# Reading a barstar minibinder, side chain by side chain

Barstar is the small bacterial protein known for inhibiting the ribonuclease barnase, and the target here is a version from Actinomycetes.

Target sequence: MIDLQVRRESRQIVARARGFEWTQELIDLDPAAFPMVAGLCAYLDTVFNQRQIPILLAELERLPTGVIPEPARAEVRRLAALVEEGQHLYLWFCGD

The starting design, a helical minibinder of 71 residues: SRRLEEAYQRLLEEVARDPEEVEEIRRVYEKYSGKLERLKTPEEGIQALGKIVEKALEEHRERERARAASQ

Predicted structure:
């Protein structure tokens, strides 16, 4: 399971959402084509700052259907908007 | 790190059953090695690598079992 959080610089969690499974489709995803999404992993944390959010969202738009379920994509977009609209907020994909 | 690379080589030598599994282990190691090396301790990196490889191989082996059962 990869869980979704928005955190401050202090790592205080200010928002979270249901995540998605780390499936074979994500494991097989080409990092040359999807440098941000392909690195997601159930056993590692991945953190994006505000400047990376537009690039991440562009990758989600072009991701094949079924790699990340649409409900989870919607949650990623919602939390990414909080990071874009805020200050010193970070989008966390939490593994473990 | 040297310890992470040693763990990777042991997975290739001790866990992989055939050349396709060797390639799968190599692919996931290359994909995640940068993040694994940035973990706080080598032990955390080795543990995470083992879990990543286990996940990737289990899915591969499930497909192989299904293929063999249909023959």
């Amino acid at each position: 399971m990869i869980d979704l959080q928005v955190r401050r610089e202090s790592r205080q969690i200010v928002a979270r959402a249901r995540g998605f499974e780390w499936t074979q489709e994500l494991i097989d995803l080409d990092p040359a084509a999807f440098p941000m999404v392909a690195g997601l992993c159930a056993y590692l944390d991945t953190v994006f700052n505000q400047r990376q959010i537009p690039i991440l969202l562009a990758e989600l738009e072009r991701l094949p259907t079924g790699v990340i379920p649409e409900p989870a994509r919607a949650e990623v977009r919602r939390l990414a908007a909080l990071v874009e609209e805020g200050q010193h907020l970070y989008l966390w994909f939490c593994g473990d | 790190s040297r310890r992470l690379e040693e763990a990777y080589q042991r997975l290739l030598e001790e866990v992989a059953r055939d050349p396709e599994e060797v390639e799968e282990i190599r692919r996931v190691y290359e994909k995640y090695s940068g993040k694994l090396e940035r973990l706080k301790t080598p032990e955390e990196g080795i543990q995470a690598l083992g879990k990543i490889v286990e996940k990737a191989l289990e899915e591969h082996r499930e497909r192989e079992r299904a293929r063999a059962a249909s023959q």

The site on barstar includes a helical stretch from Gln24 to Asp28, flanked by loop residues such as Trp22, and a second stretch running from Ala38 through a loop to the strand residues Asp45 and Thr46. The binder faces it mainly with helices 2 and 3.

All structures and outcomes described here are computed predictions about the interface, not measurements. Each step is compared with the parent, the best design up to that point.

## Helix 2 and its neighbors

Step 1 changes binder lysine 31 to leucine. This helix 2 lysine rests against target Ala38 and hydrogen-bonds to the backbone of Leu26, Ile27, Leu29 and Ala38. Predicted affinity decreases, and the variant cannot be placed reliably on barstar. A likely reason is that leucine's side chain has no hydrogen bond to offer backbone carbonyls.

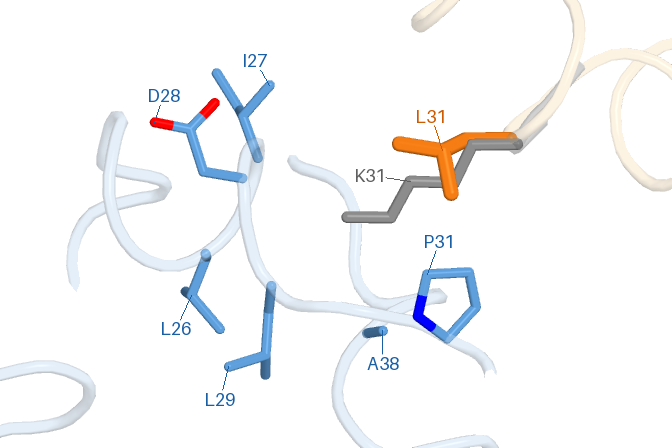
Lys31 to leucine, overlaid on the parent's pose, with the old side chain gray, the new one orange and target residues, including Leu26, Ile27 and Ala38, blue. Each close-up shows one of several predicted models, with close polar atoms joined by dashes; the description keeps to bonds found in a majority of the models.

Step 2 pairs lysine 35 to isoleucine with alanine 56 to leucine. Binder Lys35 hydrogen-bonds to target Thr46 and the Gly39 backbone and lies against Leu44, while Ala56, on helix 3, just grazes target Gln24. The pair ranks worse, with no dependable binding pose. Lost hydrogen bonds or added bulk could be responsible.

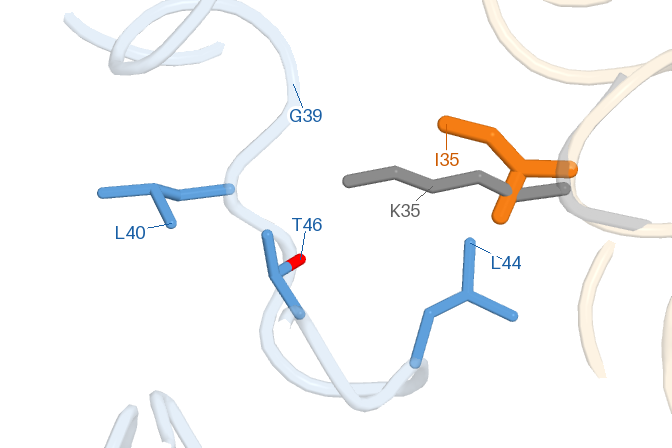
Lys35 to isoleucine, overlaid on the parent's pose, near target Gly39, Leu44 and Thr46.

Step 3 takes arginine 27 to methionine. The arginine, on helix 2, forms a salt bridge with target Asp28 and a hydrogen bond to the Ile27 backbone. The mutation is predicted to be damaging. The binder's placement becomes uncertain, plausibly because neutral methionine can replace neither interaction.

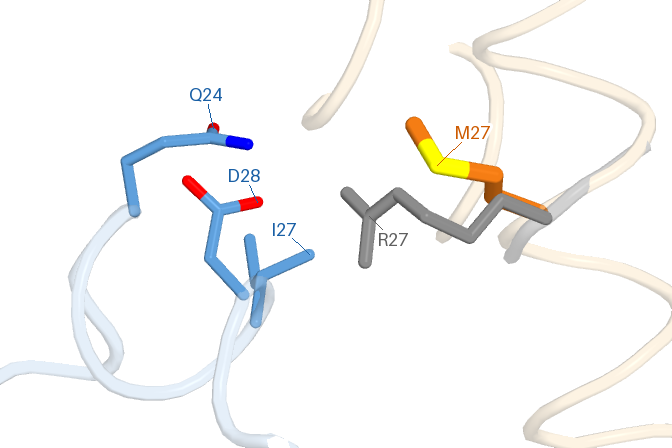
Arg27 to methionine, beside target Gln24, Ile27 and Asp28.

Step 4 changes glutamate 24 to glutamine, one helical turn away. The binder's glutamate holds its negative charge close to that of target Asp28. Predicted affinity increases, and this variant becomes the parent. The new glutamine only brushes the target's own Gln24, while binder Tyr32 gains a hydrogen bond to the target Ala38 backbone. Relief of charge repulsion is the likeliest explanation.

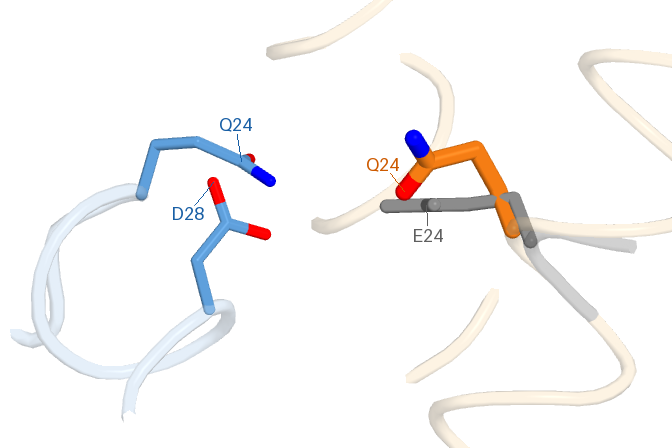
Binder Glu24 to glutamine, with target Gln24 and Asp28.

In step 5, lysine 31 to glycine alters the binder residue that bonds to the target backbone around Ile27 and Ala38. The variant ranks far worse and yields no trustworthy pose. Like leucine, glycine cannot supply those bonds, and its flexibility may also loosen the helix.

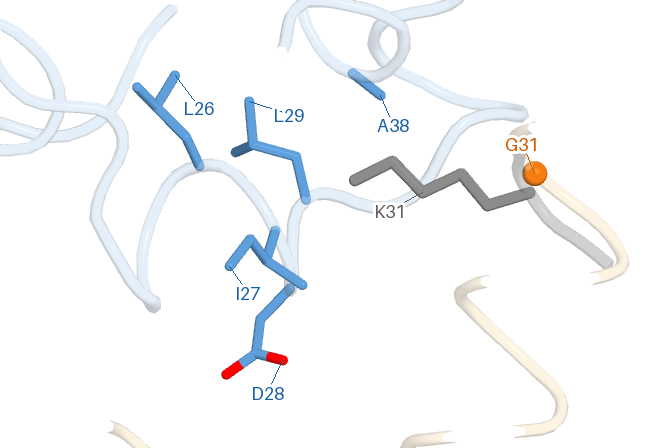
Lys31 to glycine, facing target Leu26, Ile27, Leu29 and Ala38.

## Between target Gln24 and Thr46

Step 6 combines lysine 35 to arginine with glutamate 59 to serine. Binder Lys35 contacts target Gly39, Leu44 and Thr46, and Glu59, on helix 3, leans on target Gln24. Together they are expected to enhance affinity greatly, and both carry forward.

Arg35 keeps the lysine's contacts and adds a hydrogen bond to the target Asp45 backbone, while Ser59 still meets target Gln24. Elsewhere, binder His60 gains a backbone hydrogen bond with that glutamine, Arg63 gains a salt bridge to target Glu25, and Tyr32 loses its bond to target Ala38. Arginine's broad donor group may help, as may removing a negative charge near an acidic helix, but this step cannot divide the credit.

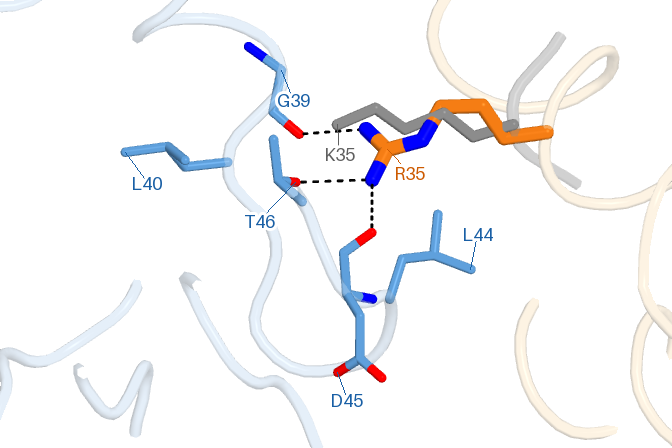
Lys35 to arginine, with target Gly39, Leu44, Asp45 and Thr46.

Step 7 changes serine 59 to leucine, where the serine touches target Gln24. The variant ranks better and takes over as parent. Leu59 covers target Thr23 as well as Gln24, and binder Val28 now meets target Ile27. The extra packing probably outweighs the hydrogen bonds lost from binder Lys31 to target Leu29 and from binder His60 to target Gln24.

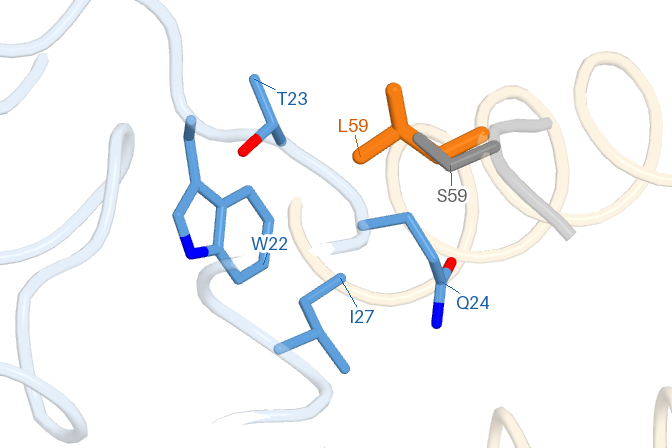
Ser59 to leucine, near target Trp22, Thr23, Gln24 and Ile27.

## Around target Leu44

Step 8 takes tyrosine 32 to isoleucine. This helix 2 ring nestles among target Trp22, Gly39, Cys41 and Leu44 and hydrogen-bonds to the Leu40 backbone. The mutation is predicted to be tolerated, without a gain, so the parent stays. Ile32 retains only the Leu44 contact, but binder Gln24, Val28 and Ile52 pick up packing against target Ile27, Trp22 and Leu44 respectively, which may compensate.

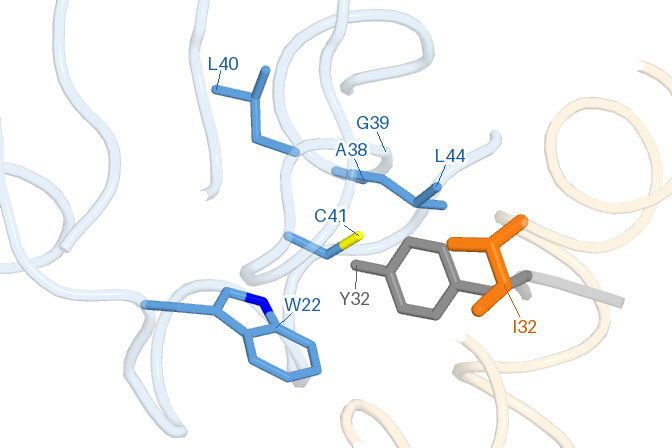
Tyr32 to isoleucine, among target Trp22, Leu40, Cys41 and Leu44.

Step 9 tries tyrosine 32 to valine, replacing the same ring and its Leu40 bond. Predicted affinity is about unchanged, and tyrosine remains. Val32 reaches target Cys41 and Leu44, and the same neighbors gain packing. A smaller hydrophobic side chain apparently suffices here.

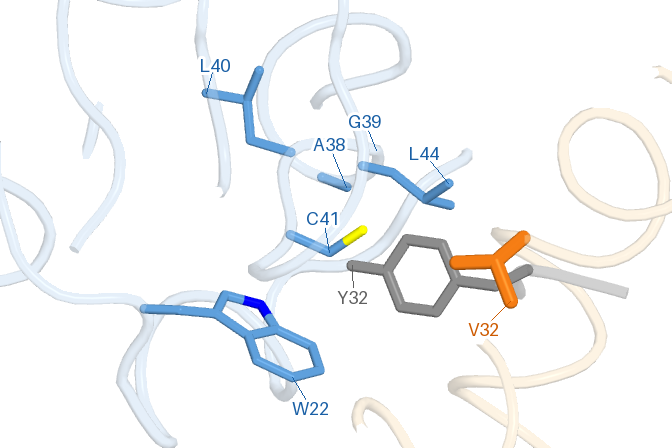
Tyr32 to valine, among target Trp22, Gly39, Cys41 and Leu44.

Step 10 changes leucine 39 to arginine in the binder loop, where the leucine sits against target Leu44. It ranks about level with the parent and is not kept. Arg39 hardly reaches Leu44, and binder Leu36 loses touch with that residue while Ile52 gains it, perhaps evening things out.

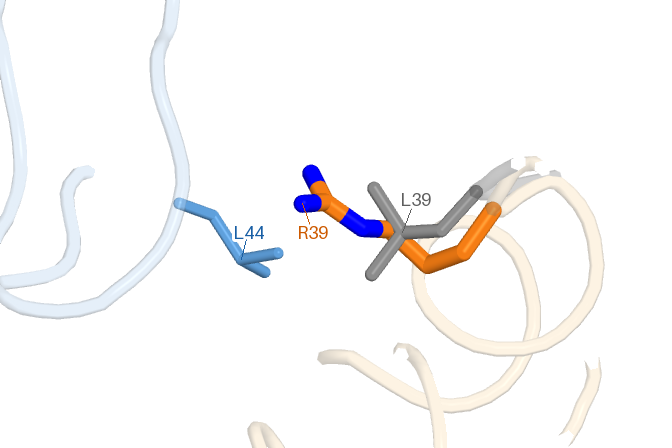
Leu39 to arginine, beside target Leu44.

Step 11 is arginine 35 to leucine. The binder's arginine lies along target Leu44 and hydrogen-bonds to Gly39, Asp45 and Thr46. This mutation is expected to reduce affinity. Leu35 keeps only the Leu44 contact, suggesting that the polar tip matters and that packing alone cannot replace it.

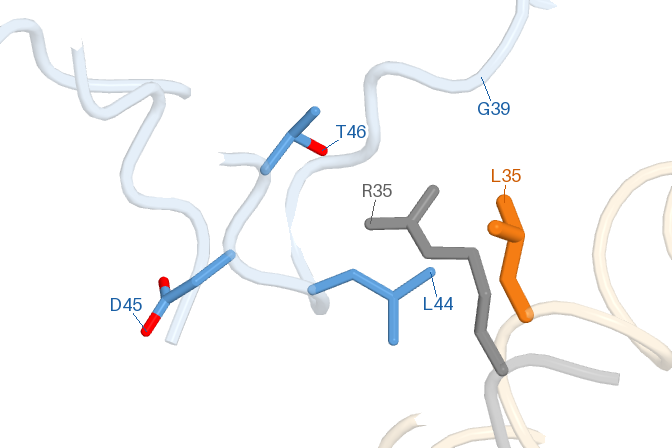
Arg35 to leucine, with target Gly39, Leu44, Asp45 and Thr46.

Step 12 changes leucine 36 to phenylalanine, at another helix 2 contact with target Leu44. Predicted affinity decreases sharply. Phe36 still touches Leu44, which trades binder Leu39 for Ile52 as a partner. These contacts do not explain so large a drop, though the rigid ring may fit the space poorly.

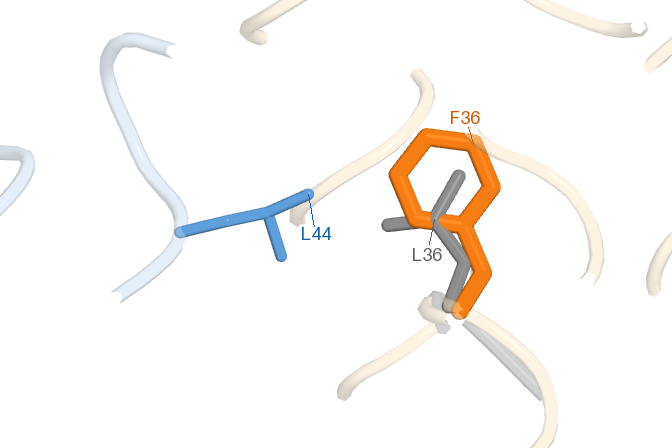
Leu36 to phenylalanine, against target Leu44.

## Helix 3, the loop and helix 2

Step 13 takes arginine 63 to proline. From helix 3, the arginine rests on target Gln24 and forms salt bridges with Glu25 and Asp28. The variant ranks worse. Pro63 makes no lasting contact with barstar, and both the missing charge and proline's tendency to disrupt helices could contribute.

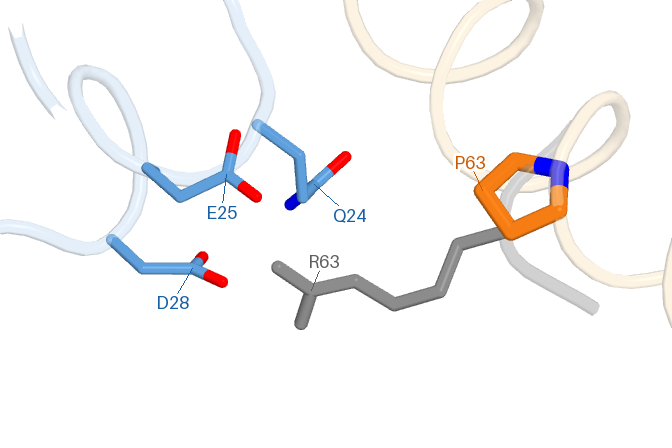
Arg63 to proline, opposite target Gln24, Glu25 and Asp28.

Step 14, leucine 39 to methionine, revisits the binder loop's contact with target Leu44. Predicted affinity holds roughly steady, and the parent is retained. Like arginine, methionine only skims Leu44, with binder Ile52 again replacing Leu36 there. This loop position seems to contribute little that its neighbors cannot cover.

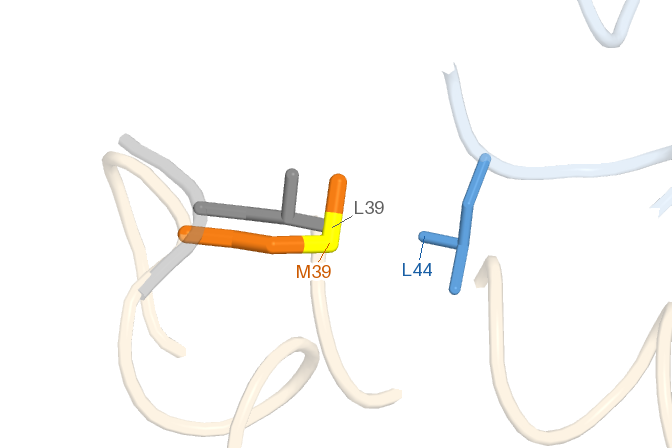
Leu39 to methionine, beside target Leu44.

Step 15 changes isoleucine 52 to serine. The helix 3 isoleucine fits against target Trp22, Cys41 and Tyr43. The mutation is predicted to be damaging. Ser52 reaches only Trp22, and a small polar group is probably a poor partner for this largely aromatic patch.

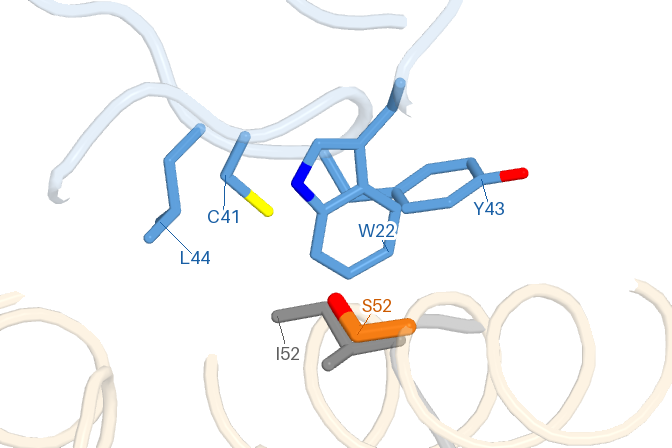
Ile52 to serine, facing target Trp22, Cys41 and Tyr43.

Step 16 combines arginine 35 to tryptophan with isoleucine 52 to valine. Binder Arg35 bonds to target Gly39, Asp45 and Thr46, while Ile52 contacts target Trp22, Cys41 and Tyr43. The pair ranks far worse. Trp35 lies against target Gly39 and Leu44 without the hydrogen bonds, Val52 lacks the contact with target Cys41, and binder Arg63 loses its bridge to target Glu25. This is consistent with steps 11 and 15, though neither mutation can be blamed alone.

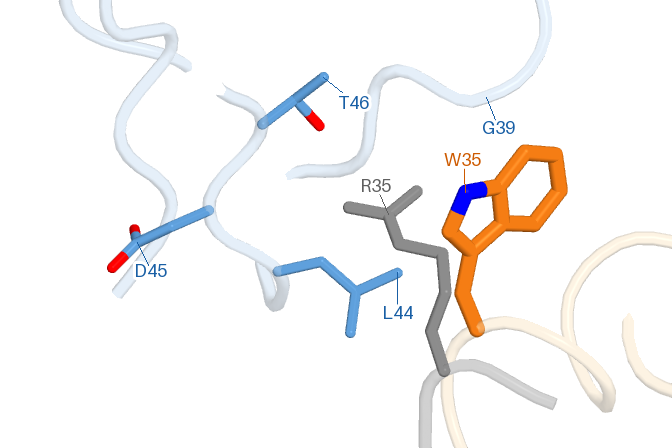
Arg35 to tryptophan, with target Gly39, Leu44, Asp45 and Thr46.

Step 17 changes valine 28 to arginine on helix 2, where the valine touches target Ile27. Predicted affinity decreases. Arg28 keeps that contact and adds a hydrogen bond to the Ile27 backbone and a salt bridge with target Asp28. However, binder Gln24, Lys31 and Tyr32 lose interactions with target Gln24, Leu26 and Gly39 respectively. The long side chain may make its new bonds at its neighbors' expense.

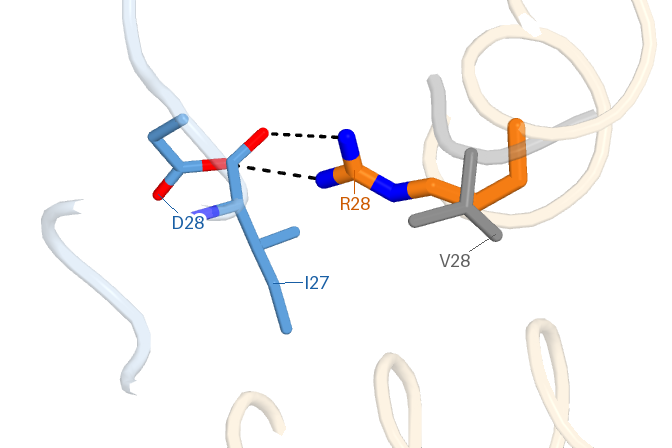
Binder Val28 to arginine, beside target Ile27 and Asp28.

## The whole interface

The best design overall is the parent from step 7, which ranks far better than the start and has a confidently predicted interface. It carries glutamate 24 to glutamine, lysine 35 to arginine and, by way of serine, glutamate 59 to leucine.

Its sequence: SRRLEEAYQRLLEEVARDPEEVEQIRRVYEKYSGRLERLKTPEEGIQALGKIVEKALELHRERERARAASQ

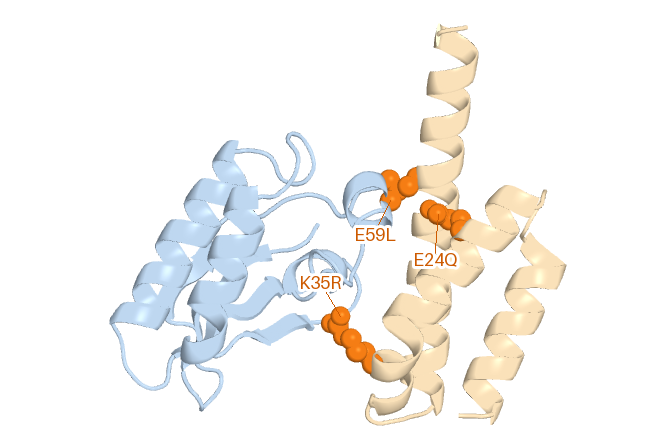
The final complex, with barstar pale blue, the binder pale orange and side chains that differ from the start as orange spheres.

Against this target, the predictions favor long, positively charged hydrogen-bond donors at particular binder positions. Lys31 and Arg35 engage barstar's backbone, while Arg27 and Arg63 pair with its acidic helix. Position 24, close to target Asp28, fares better with neutral glutamine than with glutamate.

They also favor medium-sized aliphatic side chains for packing: Leu36 against target Leu44, Ile52 against target Trp22, Cys41 and Tyr43, and Leu59 over target Thr23 and Gln24. Binder position 32 tolerates isoleucine or valine, and position 39 tolerates arginine or methionine.

The predictions argue against replacing the basic anchors with nonpolar residues, glycine or proline, and against serine at 52, phenylalanine at 36 or arginine at 28. Even a new salt bridge can come with lower predicted affinity, so each mutation is best judged together with what happens to its neighbors.